Biochemist: This site on clostridial ribosome-binding factor A sets a helix with exposed hydrophobic side chains beside strands carrying both acidic and basic ones. How does a nanobody cover the greasy surface while accommodating the charges?

The target sequence is MIDLRRSDRVGDEIRRVVADIIQNEIKDPRLPPMVSVVEVRMSRDLSHAYLYISVMGDEQVRKDCEAALSSASGYIRRALTGRVRLRVAPELHFVIDHSIEHGARMIRLIDEAIGGSRKND

The starting nanobody, numbered sequentially rather than by an antibody scheme, is QVKLEESGGGLVQAGGSLRLSCAASERIYDSDYMAWFRQAPGAEREFVAVIAWSDGSTYYADSVKGRFTISRDNAKVTVYLQMNNLKREDTAVYFCAVLREEYGRSGFEPKSYWGQGTQVTVSS

Predicted starting complex, target first:
């Protein structure tokens, strides 16, 4: 198991830096005004960063946000290199929150867990 | 990767109480849920209770509502199940689980991690 404490610390640092970049440096009009970086999960080797993004709005707002962040991905990755202590900037994967209540997501995960328990895990 | 260790099971008389604990070996993310499931002999595993790590929201199976309480300690990365007014039908192996989504080949896919289980036996 690779250094889990380092990956958590790196993820937290990336979360803070990317939140700042999105708020202050991304000027894409498709980016909605209320965008939050909720959490960042790193792969074990620190080569991938999964950025969970929350936006307020309907499906069109979510799609616009995804397009804006995808378009800005290279810029964000480059900006990270100078602002976090990493040897190589990770590949960024933006996960745009579907704005679904805990209930629906929670129930789906519970149902999958029960179905998985009947099958070999 | 997440390792889960349950404790606190045992033998208890009907009407009694037990408190189960489940410690995680790794960070639990805000987007995760921690849950308890149980499996009686010859039965399918069933949902008991869940807590959202982000805000502490809880949800319970109807059969345990009002008797069981799920709670957490963020600093210890531990979830608890307080079981009160236990009944014979509560007898089962209780499993702790982390429920999350992970990046896979087809996008984000459900992924669950399980403990080894702890036996709860309720005698009459």
């Amino acid at each position: 198991m690779i250094d889990l404490r380092r990956s958590d610390r790196v993820g937290d640092e990336i979360r803070r830096v990317v939140a700042d970049i999105i708020q202050n440096e991304i000027k894409d009009p498709r980016l909605p005004p209320m965008v939050s970086v909720v959490e960042v999960r790193m792969s074990r080797d620190l080569s991938h960063a999964y950025l969970y993004i929350s936006v307020m709005g309907d499906e069109q707002v979510r799609k616009d946000c995804e397009a804006a962040l995808s378009s800005a991905s290279g810029y964000i990755r480059r900006a990270l290199t100078g602002r976090v202590r990493l040897r190589v900037a990770p590949e960024l994967h933006f996960v745009i929150d579907h704005s679904i209540e805990h209930g629906a997501r929670m129930i789906r995960l519970i149902d999958e867990a029960i179905g998985g328990s009947r099958k070999n895990d | 990767q997440v390792k889960l260790e349950e404790s606190g099971g045992g033998l208890v008389q009907a009407g009694g109480s037990l408190r189960l604990s489940c410690a995680a070996s790794e960070r639990i993310y805000d987007s995760d849920y921690m849950a308890w499931f149980r499996q009686a002999p010859g039965a399918e595993r069933e949902f008991v209770a869940v807590i959202a790590w982000s805000d502490g929201s809880t949800y319970y199976a109807d059969s345990v509502k009002g008797r069981f309480t799920i709670s957490r300690d963020n600093a210890k990365v531990t979830v608890y199940l307080q079981m009160n007014n236990l009944k014979r039908e509560d007898t089962a192996v209780y499993f702790c689980a982390v429920l999350r989504e992970e990046y896979g080949r087809s996008g984000f896919e459900p992924k669950s991690y399980w403990g080894q289980g702890t036996q709860v036996t309720v005698s009459s």

Structural biologist: We can compare nanobody mutants with the reference, meaning the best design so far. All structures and binding effects here are computed, not measured.

Biochemist: Does combining Y29M, S54H and R100K weaken binding?

Structural biologist: Yes, it is predicted to. In the reference, Tyr29 in CDR1 lies against target Glu39 and Arg41, Ser54 in CDR2 hydrogen-bonds to target His102, and Arg100 in CDR3 sits near the like-charged target Arg41. Methionine removes a ring, histidine adds bulk and lysine keeps the charge. The mutant cannot be placed reliably, so its contacts are unknown.

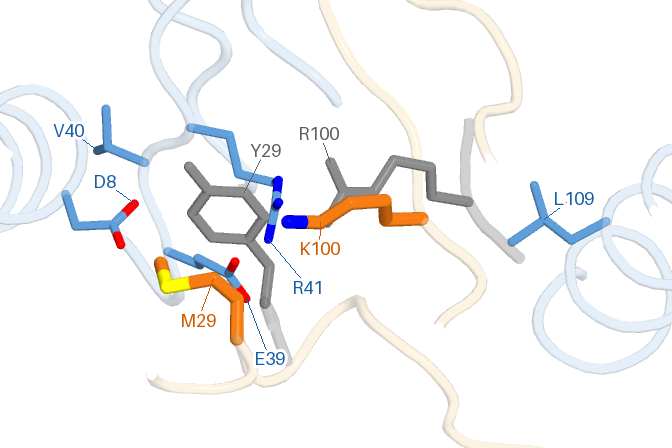
Y29M and R100K near target Glu39 and Arg41, with old side chains gray, new ones orange and target residues blue. In every panel, a dashed line is a polar contact in that particular model; the description keeps to bonds found in a majority of the models.

Biochemist: Where does the E26Y, Y29D, R100I mutant stand?

Structural biologist: Behind the reference in predicted binding, with no dependable pose. Glu26 in CDR1 has no steady contact to lose. Isoleucine removes a possible repulsion, but Asp29 would put an acid near target Glu39, perhaps creating another.

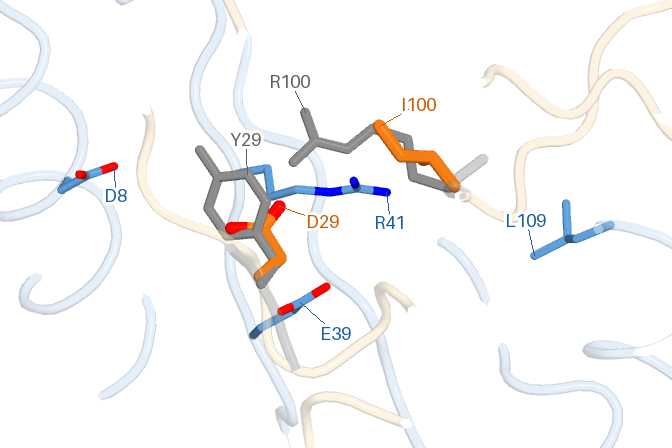
Y29D and R100I, overlaid on the reference pose, with target Asp8, Glu39 and Arg41.

Biochemist: Could D30N with F108L weaken the interaction?

Structural biologist: Unlikely; it is expected to stay similar. Asn30 in CDR1 keeps the backbone hydrogen bond to target Glu39 and adds one to the backbone of target Val38. In CDR3, Leu108 touches target Tyr52, whereas phenylalanine meets Tyr50 and Val95. Binder Asp32 loses its salt bridge to target Arg41. Gains and losses may cancel, and neither substitution is kept.

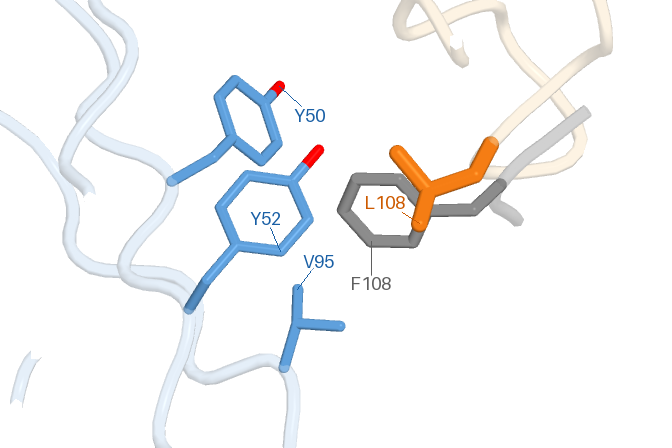
F108L beside target Tyr50, Tyr52 and Val95.

Biochemist: Which way does binding move with Y33D, V50I and S54T?

Structural biologist: Downward, by prediction, and the pose becomes uncertain. Tyr33 in CDR1 hydrogen-bonds to target His102 and rests against that residue, Arg105, Met106 and Leu109. A short, charged aspartate seems ill suited to that partly greasy surface. The CDR2 substitutions also enlarge Val50 beside target Met106 and Ser54 beside target His102, so the blame cannot be assigned.

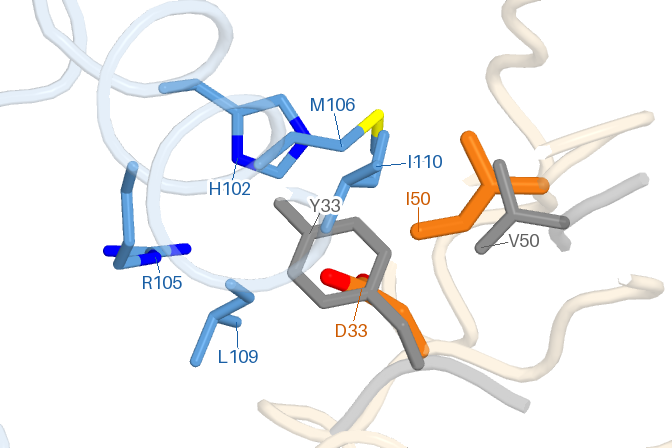
Y33D and V50I facing target His102, Arg105, Met106 and Leu109.

Biochemist: Sort Y29L with S31Y: stronger binder, weaker binder or no change?

Structural biologist: A weaker binder, computationally. Ser31 in CDR1 hydrogen-bonds to target Glu39, and its backbone bonds to target Glu39 and Arg105. Tyrosine may crowd this polar network, while leucine removes the ring at 29. No trustworthy pose is available to check either idea.

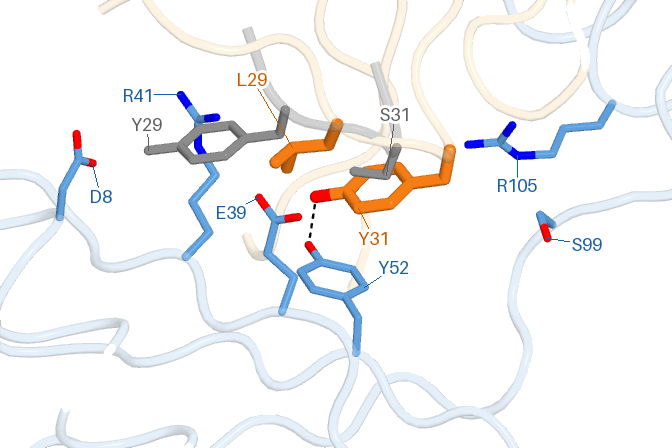
S31Y and Y29L with target Glu39, Arg41, Tyr52 and Arg105.

Biochemist: Would S31K with Y59V improve, impair or maintain binding?

Structural biologist: Likely impair it, the prediction says, leaving the placement unresolved. Lysine could pair with target Glu39 but, like tyrosine, may be too large for position 31. Valine may also fall short of target Met106, which Tyr59 in CDR2 covers.

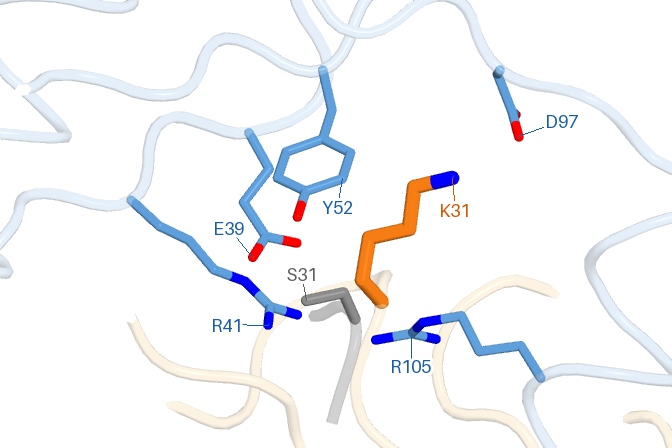
S31K near target Glu39, Asp97 and Arg105.

Biochemist: Does Y33S with L99M weaken binding?

Structural biologist: Yes, modelled binding falls, and no convincing pose emerges. Serine keeps a hydroxyl but lacks Tyr33's reach and broad face. Leu99 in CDR3 nestles against target Leu109 and Ile110, where flexible methionine may fit less snugly.

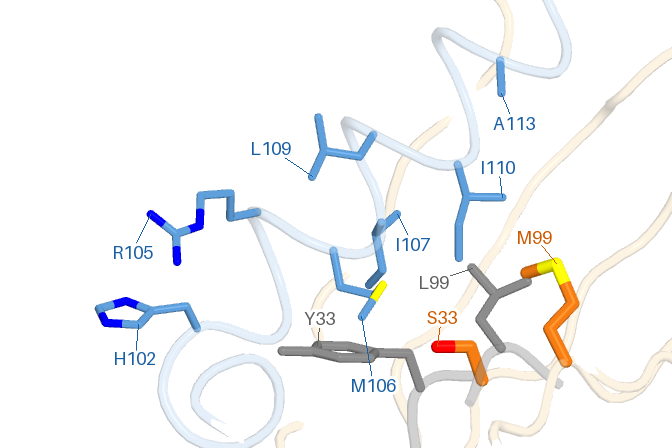
Y33S and L99M along target His102, Met106, Leu109 and Ile110.

Biochemist: Where does Y29S with E101Y and P110G stand?

Structural biologist: Behind the reference, as computed, with its docking unclear. Glu101 in CDR3 forms salt bridges with target Arg105 and Arg108, which neutral tyrosine cannot. Pro110 touches target Leu109 and Glu112, and glycine would remove that surface and loosen CDR3. Position 29 also loses its ring, so any of these could contribute.

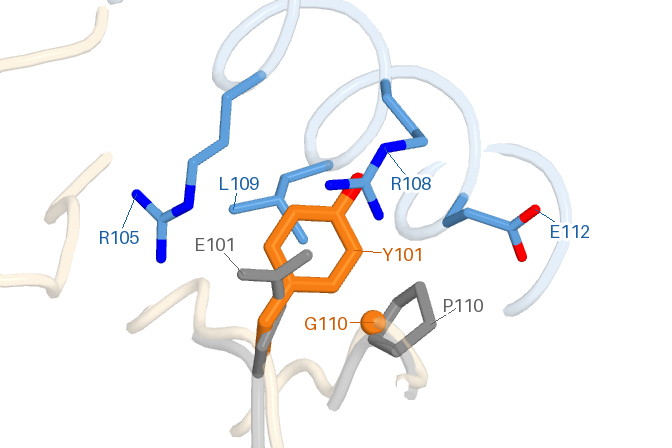
E101Y and P110G, superimposed on the reference pose, with target Arg105, Arg108, Leu109 and Glu112.

Biochemist: Could Y33K with P110G weaken the interaction?

Structural biologist: Yes, a large loss is predicted. The mutant has no credible pose, but lysine would swap Tyr33's ring for a positive charge near target Arg105. Glycine would again sacrifice proline's packing and rigidity.

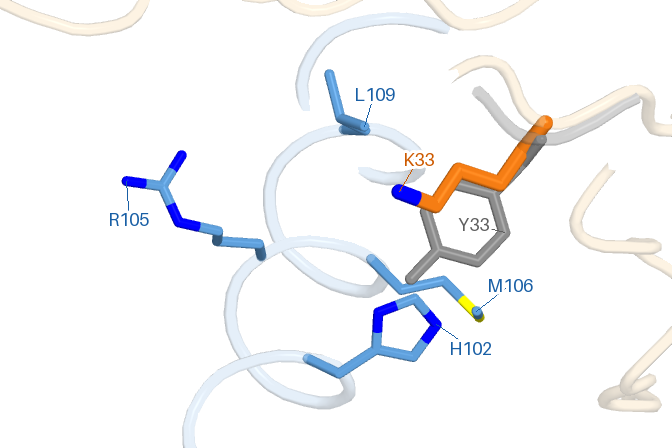
Y33K beside target His102, Arg105, Met106 and Leu109.

Biochemist: What is the direction of change for R27H with L99S?

Structural biologist: Sharply downward in predicted binding. Arg27 in CDR1 touches target Asp8 and forms a salt bridge with Asp12, which the shorter, mostly neutral histidine would struggle to match. Serine would strip hydrophobic cover from target Leu109 and Ile110. Both are inferences, since the mutant's position is undetermined.

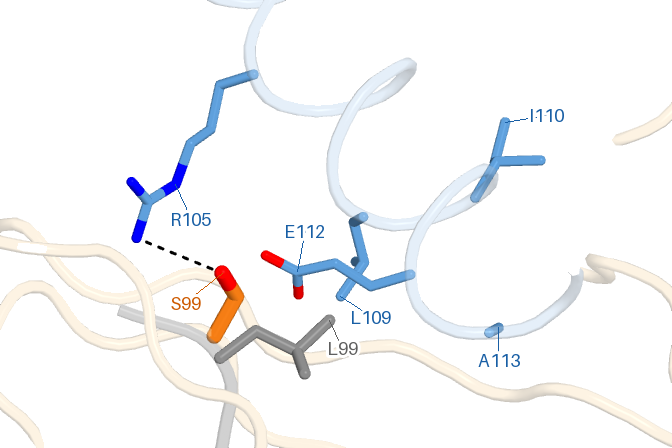
L99S near target Leu109, Ile110 and Ala113.

Biochemist: Is R27Y with E101D and Y103F stronger, weaker or unchanged?

Structural biologist: Weaker, by calculation, and again not reliably placed. Tyrosine gives up Arg27's charge. Aspartate keeps Glu101's charge but may not reach the target arginines. Phenylalanine removes only the hydroxyl from Tyr103 in CDR3, which leans on target Tyr50 and His93.

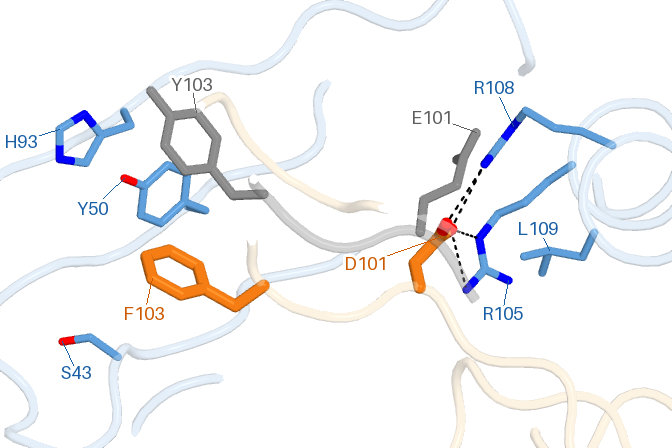
E101D and Y103F with target Tyr50, His93, Arg105 and Arg108.

Biochemist: Estimate the effect of D30N, Y103P and R105Y together.

Structural biologist: They likely improve binding, according to the prediction, and this mutant becomes the reference. Asn30 keeps its backbone bond to target Glu39, bonds to the backbone of target Val38 and nestles against both. Pro103 leaves target Tyr50 and His93 and only grazes Arg41 and Met42. The binder's position 105, in CDR3, has no steady contact before or after.

Binder Arg27 and Glu102 gain salt bridges to target Glu39 and Arg41 respectively, while binder Ser31 loses its bonds to Glu39 and Asp32 its bridge to Arg41. Proline may reshape CDR3, but no substitution earns the credit alone.

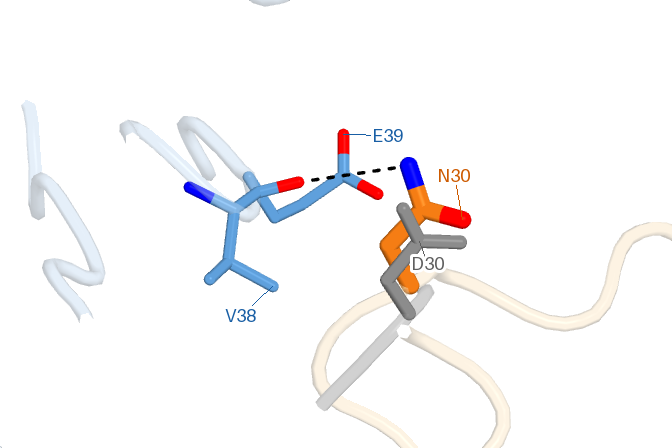
D30N beside target Val38 and Glu39.

Biochemist: On that new reference, does Y33A with E101Y and P110S weaken binding?

Structural biologist: Yes, that is the prediction. Ala33 still touches target Met106 but loses Leu109. Tyr101 keeps the backbone bond to target Arg41 and lies against Tyr52, Arg105 and Leu109, yet forfeits both salt bridges. Ser110 exchanges proline's packing for a hydrogen bond to target Glu112, and framework Phe37 loses target Ala113. The new contacts apparently fail to compensate.

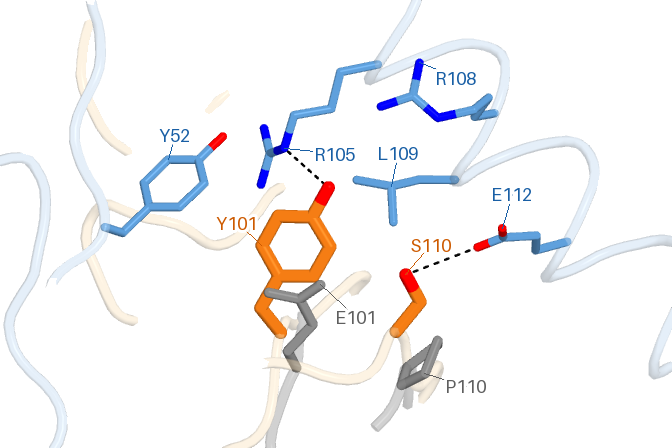
E101Y and P110S with target Tyr52, Arg105, Arg108, Leu109 and Glu112.

Biochemist: Where does P110L with S112Y stand?

Structural biologist: Behind the reference in modelled binding. Leu110 keeps target Leu109 but loses Glu112. Binder Ser112 in CDR3 only brushes target Ala113, whereas tyrosine presses against it and hydrogen-bonds to target Glu112. However, the nanobody shifts: its Ser31, Tyr59 and Leu99 lose target Arg105, Met106 and Ile110 respectively. Added bulk may disturb the wider fit.

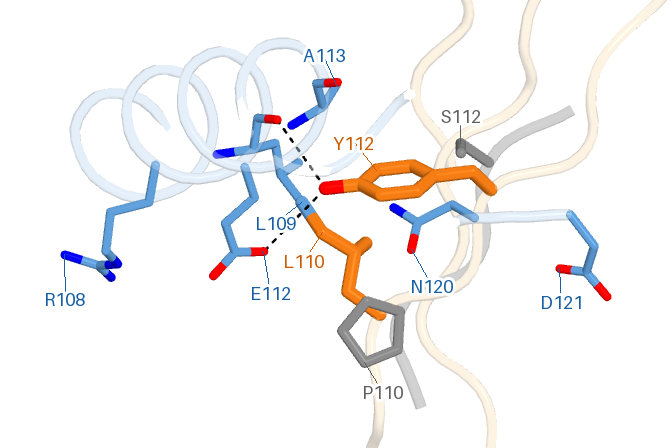
P110L and S112Y near target Leu109, Glu112 and Ala113.

Biochemist: Could F108L with K111Y weaken the interaction?

Structural biologist: Unlikely; it is predicted to strengthen it greatly, and both substitutions are kept. Leu108 touches target Tyr50, as phenylalanine does in this reference. Lys111 in CDR3 grazes target Asn120, and tyrosine there has no steady partner. Those contacts do not explain the gain.

Farther away, binder Tyr33 regains packing and hydrogen bonding with target His102, now including its backbone, which may help. Binder Arg27, Asn30 and Pro110 lose their links to target Glu39, the Val38 backbone and Leu109 respectively. F108L also appears in the earlier mutant that ties with its reference, so its own contribution is unclear.

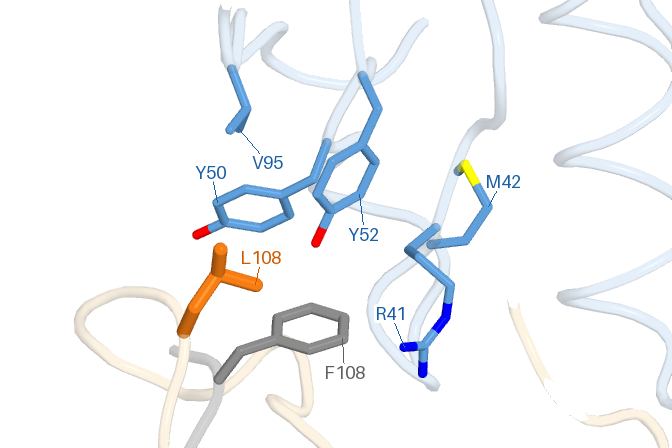
F108L with target Arg41, Met42, Tyr50, Tyr52 and Val95.

Biochemist: Which design is best overall?

Structural biologist: That one, carrying D30N, Y103P, R105Y, F108L and K111Y. Its predicted binding is far better than the starting design's, although confidence in the interface is only moderate.

Its sequence is QVKLEESGGGLVQAGGSLRLSCAASERIYNSDYMAWFRQAPGAEREFVAVIAWSDGSTYYADSVKGRFTISRDNAKVTVYLQMNNLKREDTAVYFCAVLREEPGYSGLEPYSYWGQGTQVTVSS

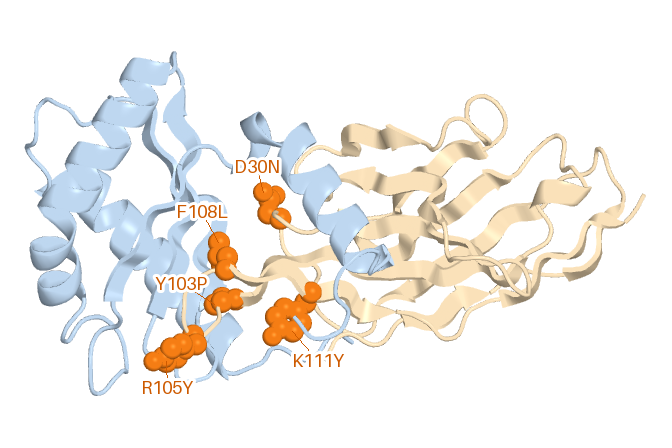
The final complex, with the target pale blue, the binder pale orange and side chains that differ from the start as orange spheres.

Biochemist: What does this target want from a binder?

Structural biologist: The predictions favor hydrophobic cover for the target helix bearing Met106, Leu109, Ile110 and Ala113. Binder Tyr33, Val50, Tyr59 and Leu99 supply it, with framework Phe37, Phe47 and Trp114. Tyr33 also offers a hydroxyl to target His102.

Around that patch, they favor long, complementary charges: binder Arg27 for target Asp12, Glu101 for target Arg105 and Arg108, and Glu102 for target Arg41. The best design also has tyrosine at 29, neutral asparagine at 30 and a small serine at 31, with Pro103 and Leu108 against target Tyr50 and Pro110 against target Glu112.

They argue against losing the rings at 29 and 33, enlarging 31, making 99 polar, removing the charges at 27 and 101, or replacing Pro110. Because every mutant combines substitutions, these remain inferences about individual positions.